Designing an antibody against a Chryseobacterium ACT domain

A tyrosine on a β-strand, with a leucine and glutamates nearby, marks the site on this ACT domain-containing protein from Chryseobacterium. The binder is an antibody Fv. All structures and effects on binding here are a prediction model's educated guesses, not measurements.

Target: MKKEHKEYTITAYTEDCLGLISRINAIFSRRRISMVNFNMGPVETENIRKFVITIRETEESVQKITRQMEKQVDILEVHYHRNPYFTAIEHAS

Starting design: VH: QVQLVQSGAEVKKPGSSVKVSCKASGYGLYYFSINWVRQAPGQGLEWIGQIYPKDGNTNYNAKFQGRVTITVDKSTTTAYMELSSLRSEDTAVYFCAGGFVFTDFKAFSYWGQGTTVTVSS VL: DIQMTQSPSSLSASVGDRVTITCKASQDISKYLAWYQQKPGKAPKFLIYYANWRKWGVPDRFSGSGSGTDFTLTISSLQPEDFATYFCQQAYSLPYTFGQGTKLEIK

Backbone model:
């Protein structure tokens, strides 16, 4: 019954628009999920923003988040992967 | 979300041409390449070529170079694949498939339903 | 052109079994490898990209591994809906090429 938390990187691409960062952040804050890392930057030739977000959650949670993101009209593409070298011992000592 | 809907089945004679359509709908369509992939009966998948709708650039598998033309009509958001000088070996299901252009891993996330092309006398 | 060779070509298994399908590239393709599931009369369904990154909506019983030339797709506990044909695809260079497929059938 216990579900392990792993570290996941979510990558999302959006067209740049006003309030974009706040809308992306709201997906996580409404679920009360802390981001381990949040990075936003441009892609080479378009008014597109690439978001790279790291969270520590179950894969089920990550799948729900990425499904929600993909359904939003502003999201062009979203994918995720598990970070293979995560250890959960940062607070155990 | 991108959706791809293809034209209906075709029966063609050897030496003729076929033009298959792939109507795309959805947000951000211009950020996806449209790829054509075929599958002969009982066989695997073969990539034919692609078009980038934003600039119209194409890449073709050398096996089909000179026989295939891939185009896009931006006003109807429809891609076309025309294959000429048809032979019985060209009998296959032809799929269009979309891949996001800004990722390195070039996988095809969206697929049309397929169009059966039969080449027979 | 990069040749992709899958094995086995077909496989019979029971619900609950663990299966492994391999894919070998004729040259180093780094991790630019995708896996697809195809049921009869349907278009391929995208499962895994970049060798081991699972698409959302794909159950966690599906996993990919490998780099370079040797890649595997593992289904840890087969379900009835998993009986299908599986293809690998290299995304390293044009022309994109697919493995010949592995047909997974119910025993």
């Amino acid at each position: 019954m216990k579900k392990e938390h792993k570290e996941y990187t979510i990558t999302a691409y959006t067209e740049d628009c006003l309030g974009l960062i706040s809308r992306i952040n709201a997906i996580f804050s409404r679920r009360r999920i802390s981001m381990v890392n949040f990075n936003m930057g441009p892609v080479e030739t378009e008014n597109i923003r690439k978001f790279v977000i790291t969270i520590r959650e179950t894969e089920e949670s990550v799948q729900k988040i990425t499904r929600q993101m993909e359904k939003q009209v502003d999201i062009l593409e979203v994918h995720y992967h598990r970070n293979p070298y995560f250890t959960a011992i940062e607070h155990a000592s | 979300q991108v959706q791809l809907v293809q034209s209906g089945a075709e029966v063609k004679k050897p030496g003729s041409s076929v033009k298959v359509s792939c109507k795309a709908s959805g947000y951000g369509l211009y950020y996806f390449s449209i790829n054509w992939v075929r599958q002969a009966p009982g066989q695997g998948l073969e990539w034919i070529g692609q078009i980038y709708p934003k600039d119209g650039n194409t890449n073709y598998n050398a096996k089909f170079q000179g026989r295939v033309t891939i185009t896009v009509d931006k006003s109807t958001t429809t891609a076309y694949m025309e294959l000429s000088s048809l032979r019985s070996e060209d009998t296959a299901v032809y799929f269009c498939a979309g891949g996001f252009v800004f990722t390195d891993f070039k996988a095809f996330s969206y697929w049309g339903q397929g169009t059966t092309v039969t080449v027979s006398s | 052109d990069i040749q992709m060779t899958q094995s086995p070509s077909s496989l019979s298994a029971s619900v609950g079994d663990r299966v492994t399908i391999t894919c070998k590239a004729s040259q180093d393709i780094s991790k630019y490898l995708a896996w697809y599931q195809q049921k009869p009369g349907k278009a391929p369904k995208f499962l895994i990209y970049y060798a081991n990154w699972r698409k959302w909506g794909v159950p966690d019983r599906f996993s990919g591994s490998g780099s370079g030339t040797d890649f595997t797709l593992t289904i840890s506990s087969l379900q009835p809906e998993d009986f299908a044909t599986y293809f690998c695809q290299q995304a390293y260079s044009l022309p994109y090429t697919f493995g010949q497929g592995t047909k997974l059938e119910i025993k």

H: and L: mark the antibody's heavy and light chains, each numbered sequentially; residue numbers without a prefix belong to the target. Each variant is built on, and compared with, the current lead, initially the starting design.

1. What follows from swapping H:Tyr27 to Trp in CDR-H1? Prediction: Affinity falls. The tyrosine hydrogen-bonds to Glu15 and lies against Val73, Asp74 and Leu76. With tryptophan the antibody finds no reliable placement, perhaps because the larger ring fits this loop poorly.

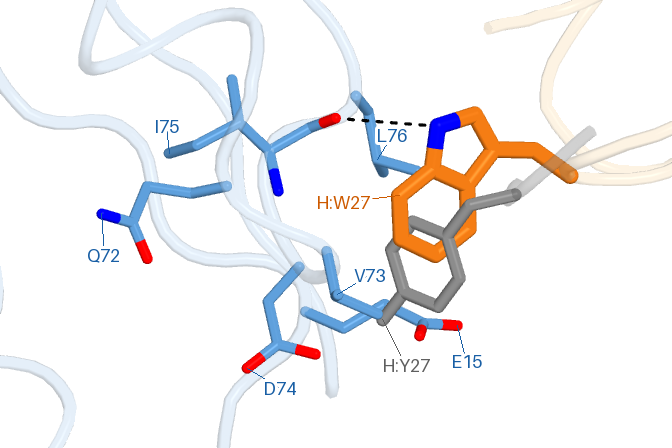
H:Tyr27 to Trp near Glu15, Val73 and Leu76, with the old side chain gray, the new one orange and target residues blue. In every panel, a dashed line is a polar contact in that particular model; some don't hold up in repeat predictions, and the text doesn't count them.

2. How does L:Lys55 to Arg, in CDR-L2, fare? Prediction: It underperforms in silico. Lysine forms a salt bridge with Glu70. Arginine keeps the charge, yet the modelled complex becomes uncertain, suggesting that the shape of the charged tip matters too.

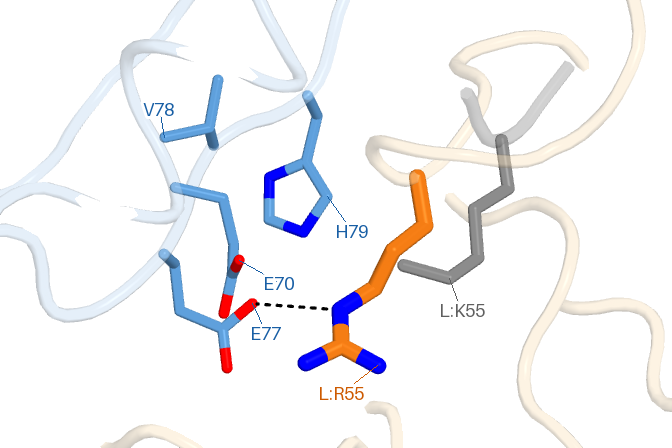
L:Lys55 to Arg near Glu70, Glu77 and His79.

3. What about H:Val101 to Pro together with H:Phe102 to Val, in CDR-H3? Prediction: The pair is harmful. H:Val101 has no lasting target contact, while H:Phe102 rests on Tyr13 and Val43. The variant has no dependable binding arrangement; the missing ring or a proline-constrained backbone could be responsible.

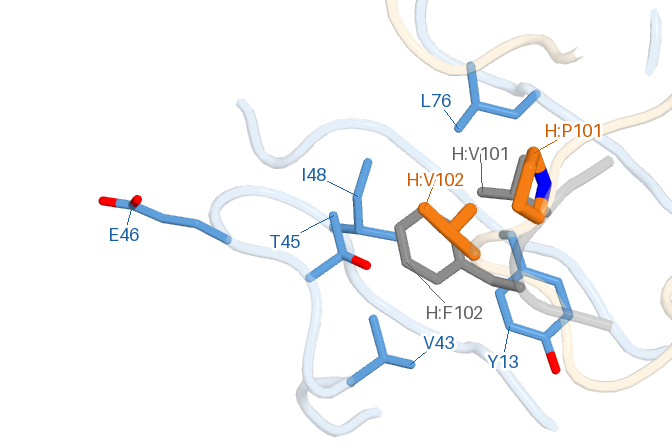
H:Val101 to Pro and H:Phe102 to Val near Tyr13, Val43 and Ile48.

4. Suppose H:Gly28 to Val in CDR-H1 joins H:Phe100 to His and H:Phe105 to Asn in CDR-H3? Prediction: The calculation disfavors them. Originally H:Gly28 grazes Leu76, H:Phe100 meets Tyr13, Leu76 and Glu77, and H:Phe105 touches His79. The variant cannot be placed with confidence. Lost nonpolar surface is a plausible cause, but no single swap can be blamed.

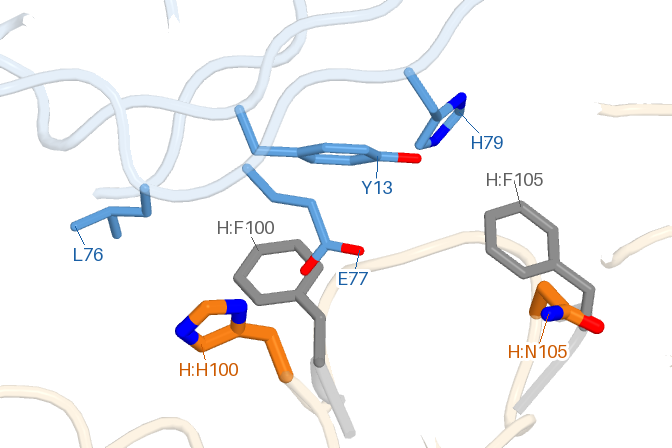
H:Phe100 to His and H:Phe105 to Asn near Tyr13, Leu76 and His79.

5. What does H:Ser109 to Val do in CDR-H3? Prediction: Affinity rises sharply, and this variant becomes the current lead. Both residues only brush Glu77, so direct contact does not explain it. Elsewhere, H:Phe102 gains Ile48 and Leu76, H:Tyr31 trades Leu76 for Thr45, H:Phe100 leaves Tyr13, and H:Tyr27 leaves Asp74. The branched valine may help set the loop's shape.

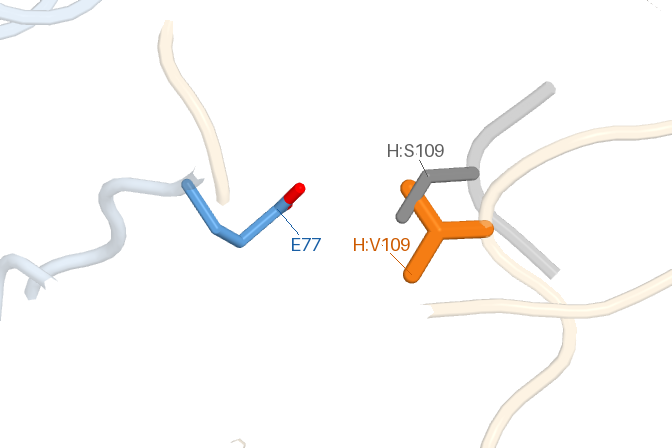
H:Ser109 to Val beside Glu77.

6. How do H:Tyr27 to Lys, H:Pro53 to Leu and H:Thr103 to Pro, one per heavy-chain CDR, fare together? Prediction: They outperform the current lead in silico and are carried forward. H:Tyr27 now merely leans on Leu76; lysine instead touches Val73 and hydrogen-bonds to the backbone of Glu70, Gln72 and Ile75. Carbonyls at a helix end suit such a positive tip. Neither residue at H:53 holds a steady contact, and H:Pro103 gives up threonine's contact with Tyr13 and Glu77 to skim Glu44 and Thr45. H:Tyr31 also gains a hydrogen bond to the Glu46 backbone. The credit belongs to the set.

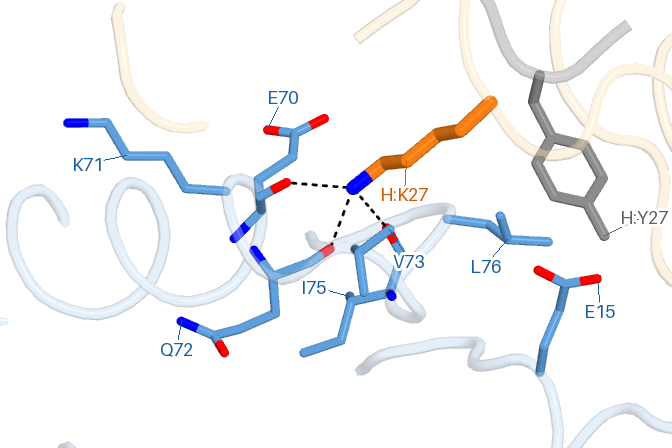
H:Tyr27 to Lys near Glu70, Gln72, Val73 and Ile75.

7. What comes of H:Phe102 to Tyr in CDR-H3? Prediction: The swap is harmful. Phenylalanine nestles among Tyr13, Thr45, Ile48 and Leu76; tyrosine keeps only Tyr13 and Ile48, and H:Tyr31 loses its bond to Glu46. This largely nonpolar patch seems to accommodate the added hydroxyl poorly.

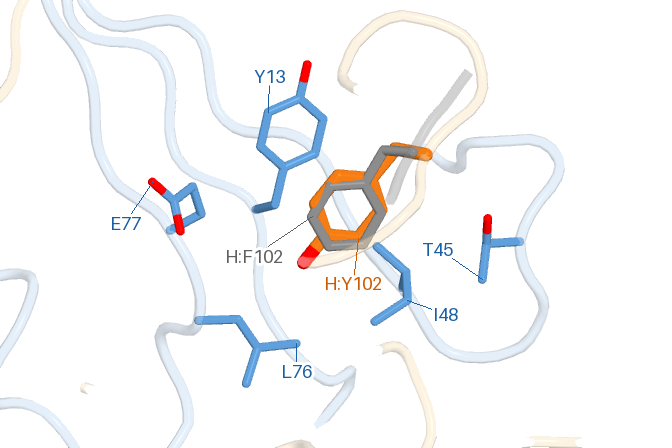
H:Phe102 to Tyr among Tyr13, Thr45, Ile48 and Leu76.

8. And L:Lys55 to Asn in CDR-L2? Prediction: Affinity drops. In the current lead, lysine forms salt bridges with Glu70 and Glu77, hydrogen-bonds to the Val78 backbone and lies along His79. Asparagine sustains none of this, presumably because it is short and neutral.

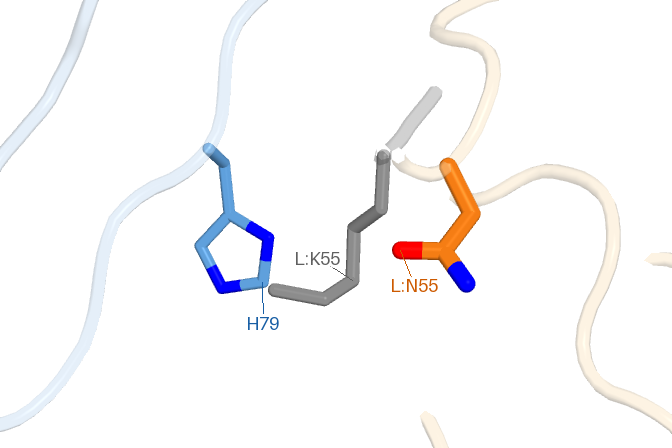
L:Lys55 to Asn near His79, with the old binder overlaid on the new pose.

9. How does L:Lys55 to His compare? Prediction: It underperforms badly in silico. Histidine hydrogen-bonds to Glu77, but the salt bridges vanish, and L:Trp56 and L:Gly57 let go of Gln63. Taken with arginine and asparagine, this suggests the spot needs lysine's combination of reach and a compact positive tip.

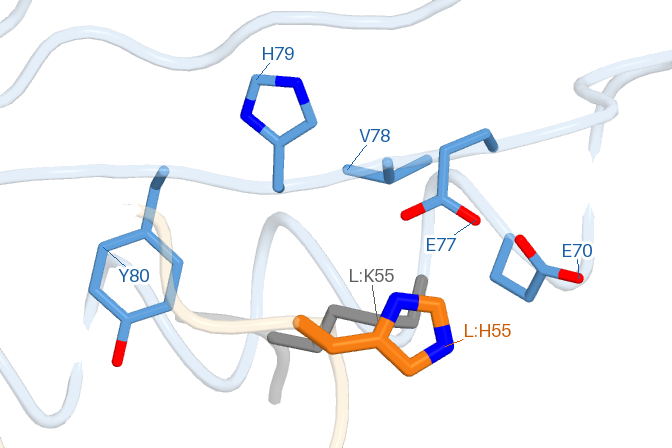
L:Lys55 to His near Glu70, Glu77, Val78 and His79.

10. What happens with H:Phe102 to Thr plus H:Phe105 to Tyr in CDR-H3? Prediction: The pair is disfavored by the calculation. Threonine retains only Tyr13 from the nonpolar patch. H:Phe105 sits against Tyr13, Glu77 and His79, whereas its replacement makes no stable contact. Either loss could account for the result.

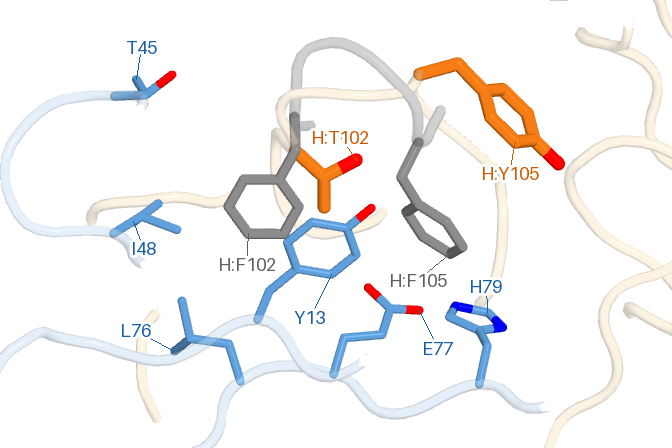
H:Phe102 to Thr and H:Phe105 to Tyr near Tyr13, Ile48, Leu76 and His79.

11. What is the effect of H:Tyr31 to Leu in CDR-H1? Prediction: Affinity falls. Tyrosine spans Glu15, Thr45, Ile48 and Leu76 and hydrogen-bonds to the Glu46 backbone. Leucine keeps just Thr45 and Ile48, although H:Tyr30 picks up a bond to Glu15. A broad ring with a polar end appears to suit this mixed surface better.

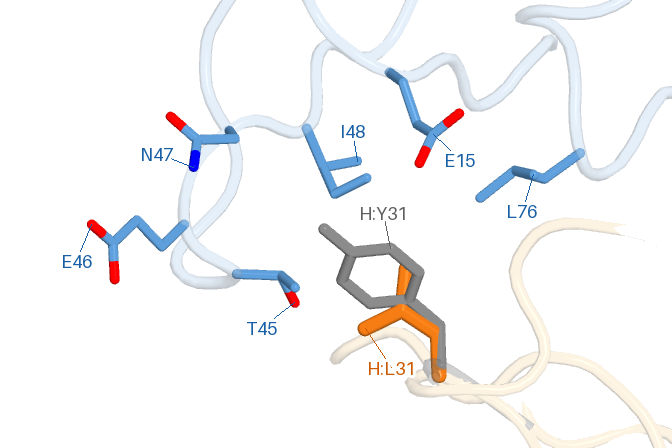
H:Tyr31 to Leu near Glu15, Thr45, Glu46 and Ile48.

12. Where does H:Tyr110 to Leu, at the end of CDR-H3, lead? Prediction: It proves harmful. Tyrosine hardly reaches Glu70, and leucine has no persistent contact. So small a change at the interface does not explain the outcome; the ring may support the antibody's own structure.

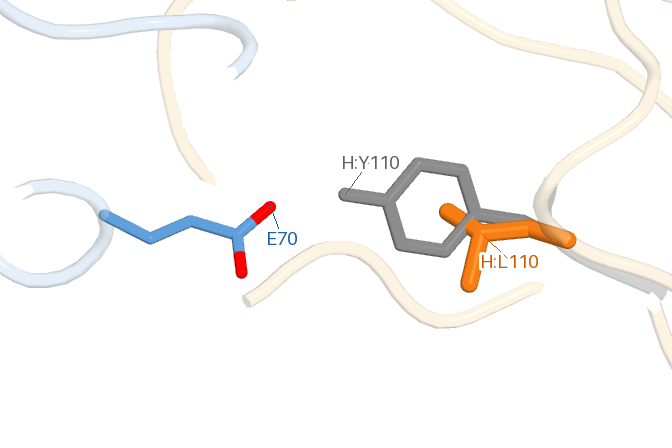
H:Tyr110 to Leu beside Glu70.

13. What about L:Asn52 to Thr with L:Arg54 to Lys in CDR-L2? Prediction: The calculation favors the pair, which gives the new current lead. Both residues at L:52 graze Tyr80 and His81. L:Lys54 preserves arginine's salt bridge to Glu59, its backbone hydrogen bond with Tyr80 and its contact with that residue. L:Lys55 settles against Glu77, but the contacts change too little to explain the gain or credit either swap.

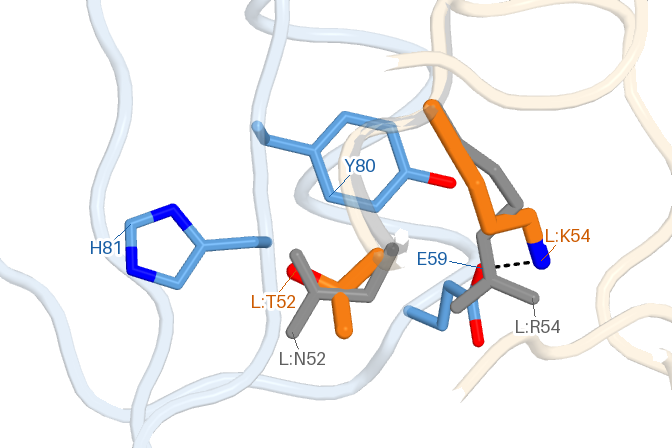
L:Asn52 to Thr and L:Arg54 to Lys near Glu59, Tyr80 and His81.

14. How do H:Phe105 to Tyr and H:Val109 to Arg perform in CDR-H3? Prediction: They underperform in silico. Arginine turns valine's glancing contact into salt bridges with Glu70 and Glu77. Tyrosine hydrogen-bonds to Glu77 and keeps His79 but leaves Tyr13, while H:Asp104 loses its bond to Tyr13 and H:Tyr31 its bond to Glu46. The new polar contacts apparently fail to offset these losses, or the loss of valine.

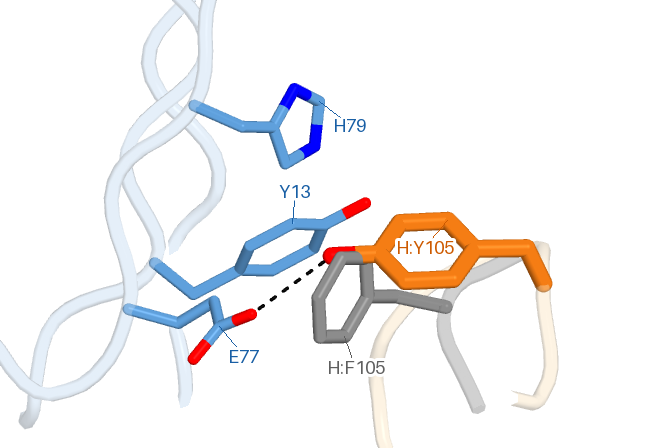
H:Phe105 to Tyr near Tyr13, Glu77 and His79.

15. What does H:Phe100 to Arg do in CDR-H3? Prediction: The swap is harmless but no help, so the current lead stays. Arginine touches Leu76 as phenylalanine does, adding a hydrogen bond to its backbone and a salt bridge with Glu77. Meanwhile H:Tyr31 loses Glu15 and Glu46, so gains and losses may cancel.

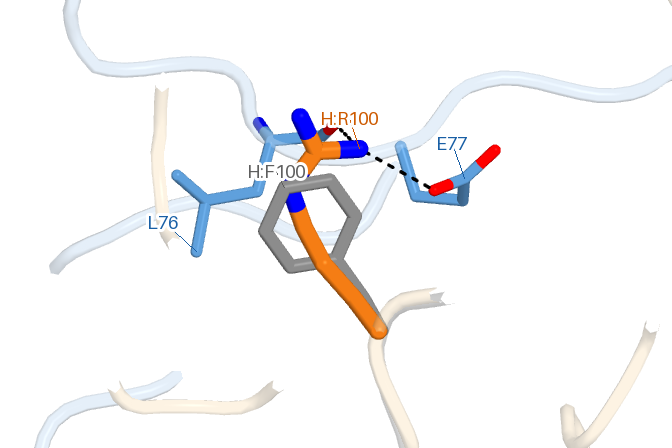
H:Phe100 to Arg near Leu76 and Glu77.

The best design overall is variant 13, which also carries the swaps from variants 5 and 6. It far outperforms the starting design in silico, with a confidently modelled interface.

Final design: VH: QVQLVQSGAEVKKPGSSVKVSCKASGKGLYYFSINWVRQAPGQGLEWIGQIYLKDGNTNYNAKFQGRVTITVDKSTTTAYMELSSLRSEDTAVYFCAGGFVFPDFKAFVYWGQGTTVTVSS VL: DIQMTQSPSSLSASVGDRVTITCKASQDISKYLAWYQQKPGKAPKFLIYYATWKKWGVPDRFSGSGSGTDFTLTISSLQPEDFATYFCQQAYSLPYTFGQGTKLEIK

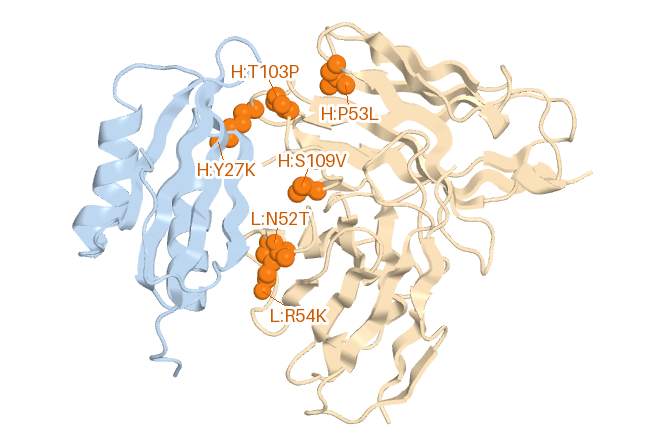
The final complex, with the target pale blue, the binder pale orange and side chains that differ from the start as orange spheres.

What does this target want? The predictions favor phenylalanine at H:102 against Tyr13, Ile48 and Leu76, tyrosine at H:31 reaching the Glu46 backbone, and lysine at L:55 between Glu70 and Glu77. Away from the main contacts, they favor valine at H:109 and tyrosine at H:110.

Other features belong to the favored design without being tested singly: H:Lys27 at the helix end, H:Phe105 across Tyr13 and His79, H:Asp104 paired with Lys50, L:Lys54 with Glu59, L:Trp53 on His79 and His81, and L:Trp56 along the helix. H:100 accepts phenylalanine or arginine.

The calculations argue against tryptophan at H:27, a hydroxyl on the H:102 ring, leucine at H:31, and arginine, asparagine or histidine at L:55. Extra salt bridges to Glu70 and Glu77 bring no predicted gain when other contacts are lost along the way.